# Fitting a nanobody to a RelE/ParE family toxin

How can three antibody loops satisfy a surface that mixes strand backbone, hydrophobic side chains and charges of both signs? That was the problem posed by this site on a type II toxin-antitoxin system RelE/ParE family toxin. Covering hydrophobic groups generally pays, but polar groups stripped of water need new partners.

Target sequence: MAYKVEITPAAQRTIKKLPKNIQRKLIEIIELLAEKPRPVGVVKLSTTGNLYRVRTGDYRIIYEIQDRILLIVITKVGHRRDVYK

Starting nanobody: QGQLVESGGGLVQPGGSLRLSCADAGDPSIIFGEAWYRQAPGKERELVARIFYSGRTNYADFVKGRFTISRDNAKSTLYLQMNSLKPEDTAMYYCARNDRFVISKDYDYWGQGTRVTVSA

Structure prediction before any mutation:
Amino acid sequence: MAYKVEITPAAQRTIKKLPKNIQRKLIEIIELLAEKPRPVGVVKLSTTGNLYRVRTGDYRIIYEIQDRILLIVITKVGHRRDVYK
Amino acid sequence: QGQLVESGGGLVQPGGSLRLSCADAGDPSIIFGEAWYRQAPGKERELVARIFYSGRTNYADFVKGRFTISRDNAKSTLYLQMNSLKPEDTAMYYCARNDRFVISKDYDYWGQGTRVTVSA
Repeated sequence: MAYKVEITPAAQRTIKKLPKNIQRKLIEIIELLAEKPRPVGVVKLSTTGNLYRVRTGDYRIIYEIQDRILLIVITKVGHRRDVYK
Repeated sequence: QGQLVESGGGLVQPGGSLRLSCADAGDPSIIFGEAWYRQAPGKERELVARIFYSGRTNYADFVKGRFTISRDNAKSTLYLQMNSLKPEDTAMYYCARNDRFVISKDYDYWGQGTRVTVSA
């Protein structure tokens, strides 16, 4: 069973500005999250919440998992130096 | 919006080939999921093939290498190449896609269909 994935407008804008090879890498990771929302290497960002992070090179994807409704929301994408601001 | 218009259907003999096209009148920059479905009379609509933005594909078991899904991003057109057609492939064929920046097995936009008839 695959999760539904939605991407916030802010994350969409960030993805669109990235070089195409980086866009493809990030998009491929996001597609795989729909199948496996907690892949090897995932980091949970809160002890009481549902925020997670995965990384590829210098880039990070921050997302929320809502298991009850099988939904992932990509909330932030960015370079490691900028993504937590 | 997102008007999807299928074409390429028709009457063909068993063993023949057809290439279906699905044109999107909109200008989607990133589409995560696109698919072909089919529905024979009295049967439920069923997945034939799907393609992801990354190029990954999935095919229904009945396809068995006979069909190929592909996408031409420059033309915003989805294709289904159907080879070695059988009478069992007779159906209305529909294209479908997710909304921009969405991945879901429940597709947001559907075409009106193109008819494929395979008979001797």

Every structure here, and every verdict on binding, came from computation rather than measurement. A script chose the substitutions, and each candidate was built on and compared with the best design so far. Numbering is sequential along each chain, and residues belong to the binder unless marked as the target's.

In the starting model, Ile30 in the CDR1 loop rested on target Ile27, and CDR2 gathered around target Glu31 on the same helix. In CDR3, Phe101 and Ile103 made backbone hydrogen bonds with the target strand at Ile7 and Val5.

## S29F, F32Q and S54A

This variant was predicted to lose much of its affinity. Ser29 and Phe32 in CDR1 had no stable contacts, whereas Ser54 in CDR2 hydrogen-bonded to target Glu31. Losing that hydroxyl may have mattered, but the candidate could not be placed reliably, and no single substitution could be blamed.

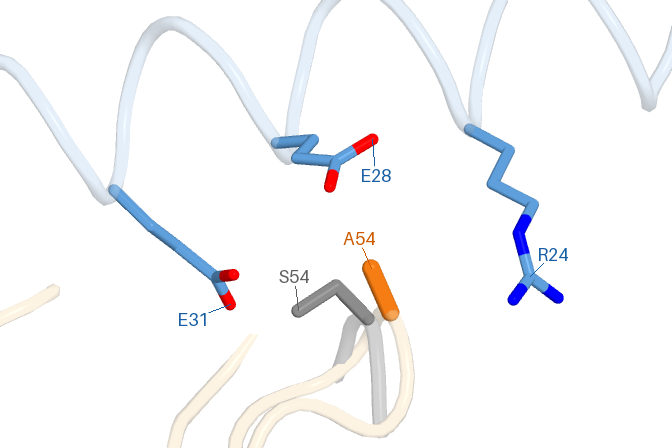
S54A near target Arg24, Glu28 and Glu31, with the old side chain gray, the new one orange and target residues blue. Each close-up shows one of several predicted models, with close polar atoms joined by dashes; the text counts only contacts that most of the models share.

## G33L

Once G33L was adopted, the modelled binder held the target more tightly. Gly33 in CDR1 had made no lasting contact; leucine reached target Met1, and Phe52 and Ile103 joined it there. A small hydrophobic cluster around the methionine plausibly explained the gain. G33L was kept.

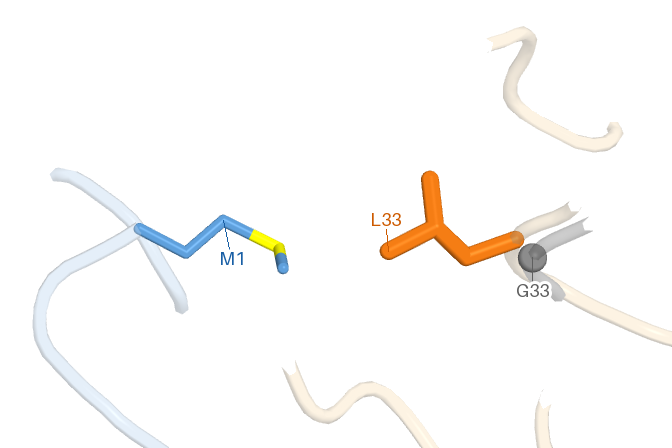
G33L beside target Met1.

## R50S, G55D and V102Y

Here the three substitutions lowered predicted binding. In CDR2, Ser50 gave up a faint contact with target Met1, and Asp55 formed a salt bridge with target Arg24. In CDR3, Tyr102 lay against target Val5 and Glu6, while Asp106 paired with target Lys4. However, Leu33 lost target Met1, which may have outweighed the additions.

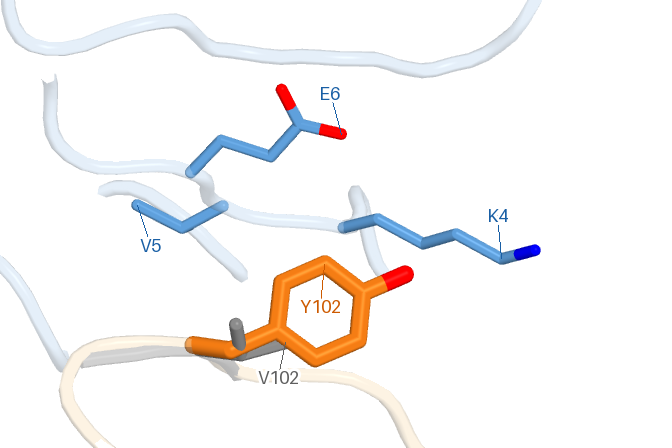
V102Y beside target Lys4, Val5 and Glu6.

## F52L

Introducing F52L was expected to lower binding. Phe52 in CDR2 had touched both target Met1 and Glu31, and leucine retained only the glutamate. The larger ring seemed better able to span the two.

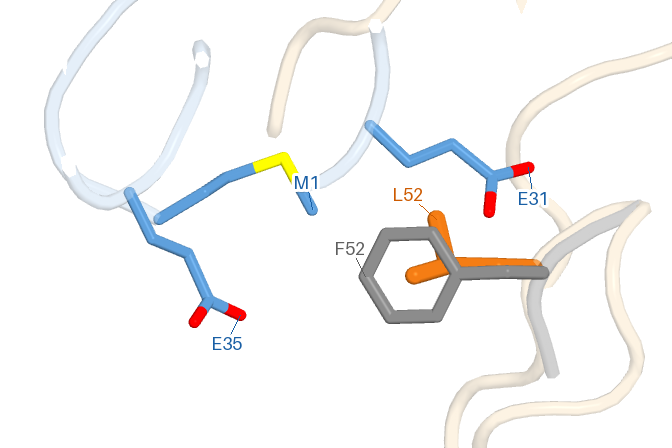
F52L with target Met1, Glu31 and Glu35.

## S54Y

In the prediction, S54Y looked like a far worse binder than the best design so far. Tyrosine leaned on target Arg24 and Ile27 but gave up serine's hydrogen bonds to target Glu31. Phe52 also lost target Met1, and Tyr53 lost target Ile27, suggesting that the bulky ring disturbed its CDR2 neighbours.

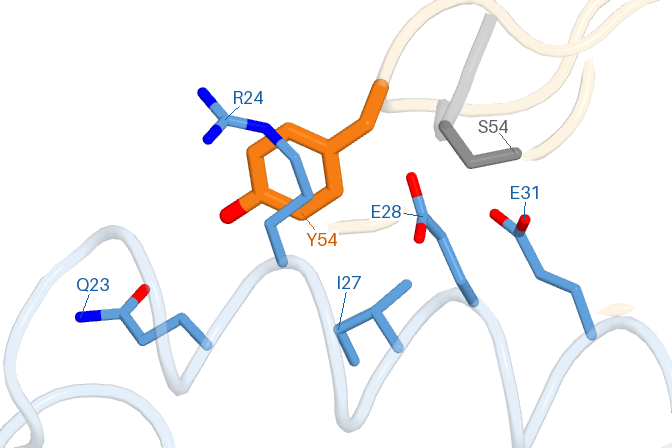
S54Y among target Arg24, Ile27, Glu28 and Glu31.

## F52V, V102F and S104R

This variant suffered a large loss of computed affinity, and no dependable binding arrangement emerged. Valine shortened the side chain that had reached target Met1, phenylalanine enlarged a marginal CDR3 contact, and arginine put positive charge where Ser104 had met target Lys4. Any of these could have contributed.

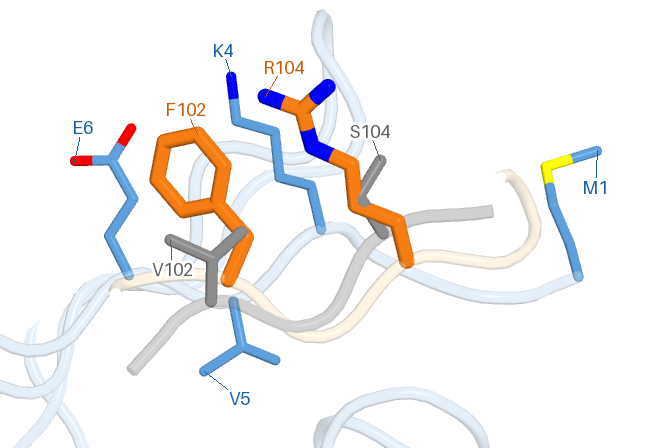
V102F and S104R near target Met1, Lys4, Val5 and Glu6.

## F101L

With F101L in place, the binder was predicted to bind far more loosely. The CDR3 phenylalanine had rested against target Ile7, Gln12 and Lys16. Leucine is also hydrophobic, but it yielded no trustworthy model of the complex, leaving the cause uncertain.

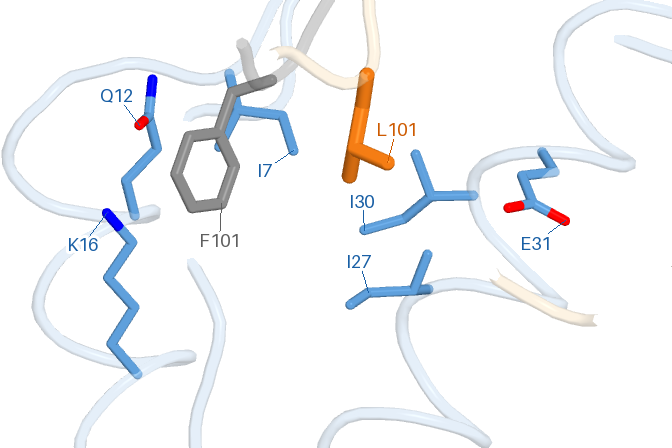
F101L near target Ile7, Gln12 and Lys16.

## I30P, S54I and F101N

Here the substitutions sharply lowered predicted binding. They altered a contact in every loop: Ile30 with target Ile27, Ser54 with target Glu31, and Phe101 with target Ile7. The candidate's position on the target was unresolved, and the effects could not be separated.

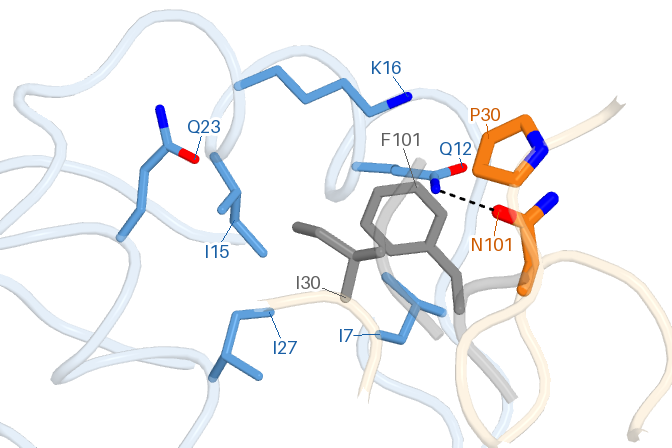
F101N and I30P near target Ile7, Gln12, Lys16 and Ile27.

## F101G

Introducing F101G raised computed binding. The ring's packing disappeared, but Gly101 restored the backbone hydrogen bond to target Ile7 seen in the starting model. Arg56 in CDR2 gained a salt bridge with target Glu31, although Ile103 left target Met1.

Since leucine had fared so poorly here, removing the ring was an incomplete explanation. Glycine permits backbone angles that other residues resist, which may have eased pairing with the strand. F101G was carried forward.

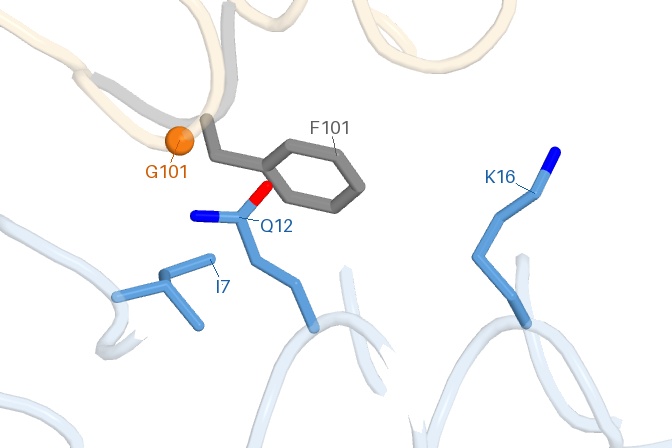
F101G with target Ile7, Gln12 and Lys16.

## R100A

The modelled R100A variant looked like a worse binder than the best design so far. Both residues only grazed target Gln12 from CDR3. Ser54 gained a backbone hydrogen bond to target Arg24 and Ile103 regained target Met1, so the contacts did not explain the decline.

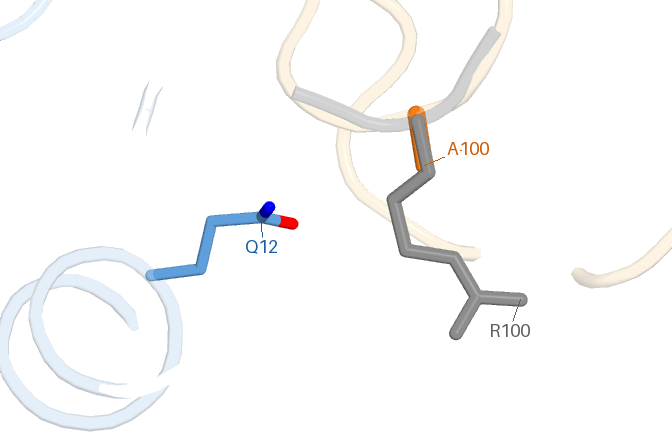
R100A beside target Gln12.

## S29G

The S29G variant lost predicted affinity. Serine and glycine alike brushed target Lys16, and Ile30 gained contact with target Ile15. The contacts offered no clear cause, though a more flexible CDR1 might cost more to hold in place.

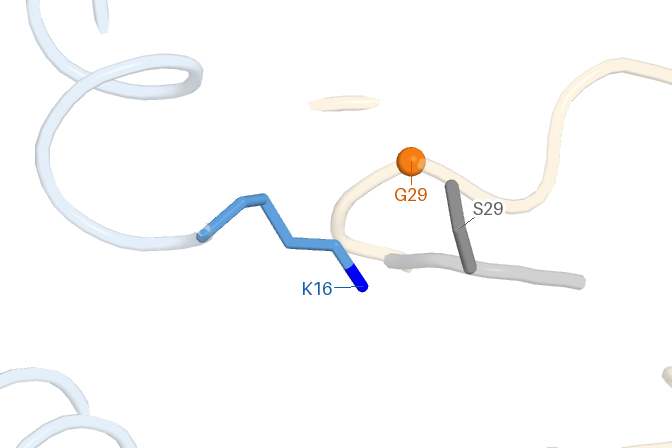
S29G beside target Lys16.

## P28T, F32L and K105D

Once these were adopted, the binder was expected to bind more tightly. In CDR1, Thr28 lightly touched target Lys16, and Leu32 preserved the packing on target Ile7 and Ile27 that Phe32 had by then acquired. In CDR3, Asp105 replaced lysine's glancing contact with a hydrogen bond to the backbone of target Met1, and Ile103 returned to that methionine.

Aspartate can accept a hydrogen bond from a backbone, which lysine's side chain cannot, but its contribution was not isolated. All three substitutions were kept.

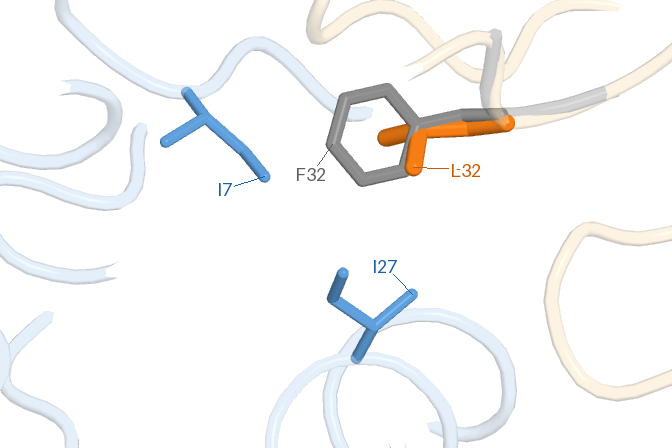
F32L with target Ile7 and Ile27.

## R50L

Here R50L greatly lowered modelled binding. Arg50 in CDR2 had only skimmed target Met1, and leucine made no stable contact. Asp105 also lost its hydrogen bond to that methionine, so the arginine may have supported the interface indirectly.

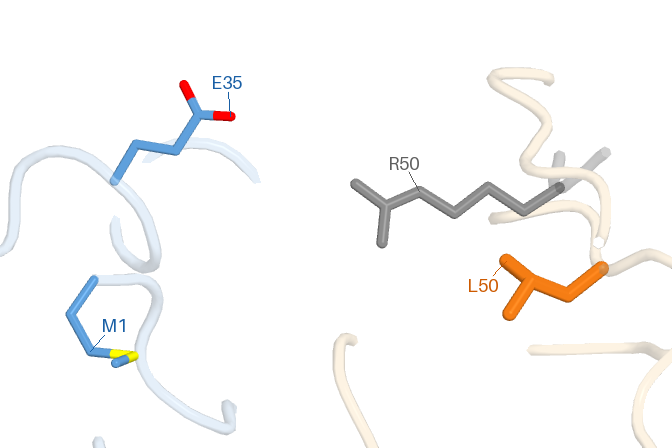
R50L near target Met1 and Glu35.

## I30L, F52L and R100S

Introducing these three left predicted binding about the same. Leu30 kept target Lys16 while trading target Ile15 for Gln12, to which Ser100 made hydrogen bonds. Leu52 lost target Met1 as Arg50 settled against it. The new contacts may have offset F52L, which had been unfavorable alone. The candidate was not carried forward.

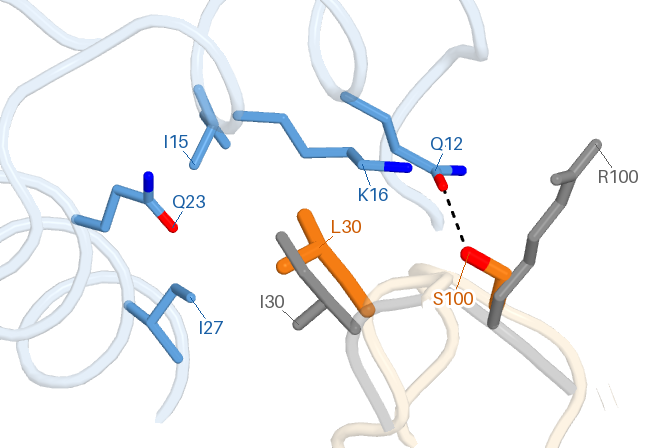
I30L and R100S near target Gln12, Ile15 and Lys16.

## R100Y

By computation, R100Y looked like a worse binder than the best design so far. Tyrosine, like arginine, scarcely reached target Gln12, so the contacts gave no explanation. As with alanine, arginine's charge was removed without the hydrogen bonds to that glutamine that serine had supplied.

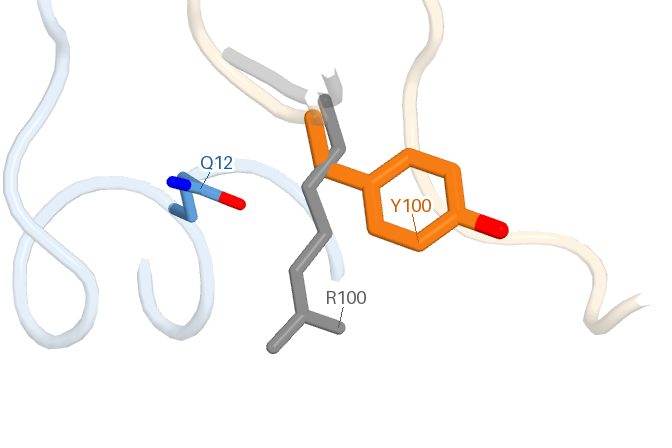
R100Y beside target Gln12.

## S104W

The S104W variant was predicted to lose a great deal of affinity. Where the CDR3 serine had touched only target Lys4, tryptophan also covered target Met1 and Tyr3 and hydrogen-bonded to the latter's backbone. Yet Asp105 lost its bond to target Met1. The large ring may have disrupted a better arrangement than it created.

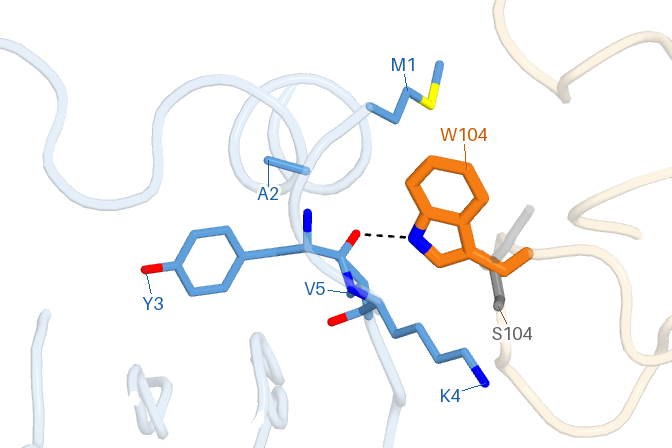
S104W among target Met1, Tyr3 and Lys4.

## I30V, F52M and S104K

With these in place, the modelled binder held the target far more loosely. Val30 lost target Ile15 and Lys16, Met52 lost target Met1, and Lys104 brought a like charge close to target Lys4. The Arg56 salt bridge and Asp105 hydrogen bond vanished too. Repulsion and poorer packing probably shared responsibility.

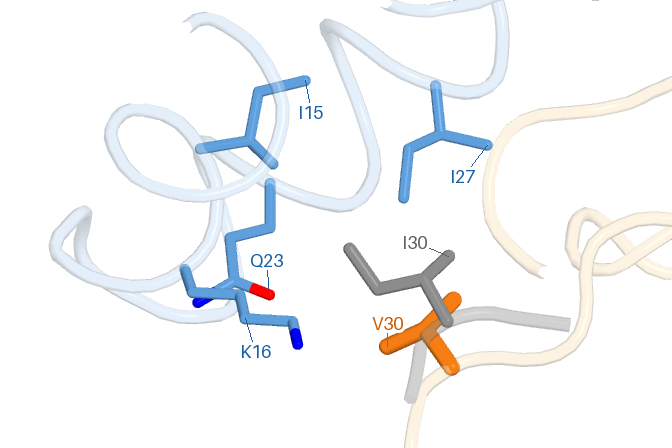
I30V near target Ile15, Lys16, Gln23 and Ile27.

## The resulting design

The best design overall combined P28T, F32L, G33L, F101G and K105D. It was predicted to bind far better than the starting nanobody, with a confidently modelled interface.

Final sequence: QGQLVESGGGLVQPGGSLRLSCADAGDTSIILLEAWYRQAPGKERELVARIFYSGRTNYADFVKGRFTISRDNAKSTLYLQMNSLKPEDTAMYYCARNDRGVISDDYDYWGQGTRVTVSA

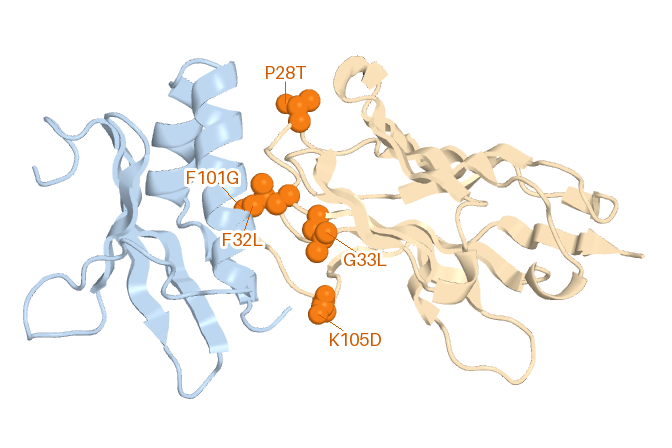
The final complex, with the target pale blue, the binder pale orange and side chains that differ from the start as orange spheres.

## What this target wants

Along the target strand, the predictions favored backbone pairing: a flexible Gly101 opposite target Ile7, and a hydrophobic Ile103 opposite target Val5. Around target Met1, they favored nonpolar Leu33, aromatic Phe52 and Ile103, with Asp105 accepting a hydrogen bond and Arg50 retained nearby.

Elsewhere, the preferred design set aliphatic Ile30 against target Ile15 and Lys16, and Leu32 against target Ile7 and Ile27. Tyr53 also covered target Ile27, while small, polar Ser54 and positive Arg56 served target Glu31.

The predictions argued against bulky rings at positions 54 and 104, leucine at 50 or 101, glycine at 29, and alanine or tyrosine at 100. Positive charge facing target Lys4 was also suspect, though tried only in combinations. Extra contacts tended not to help when they came at the expense of those around target Met1 and Glu31.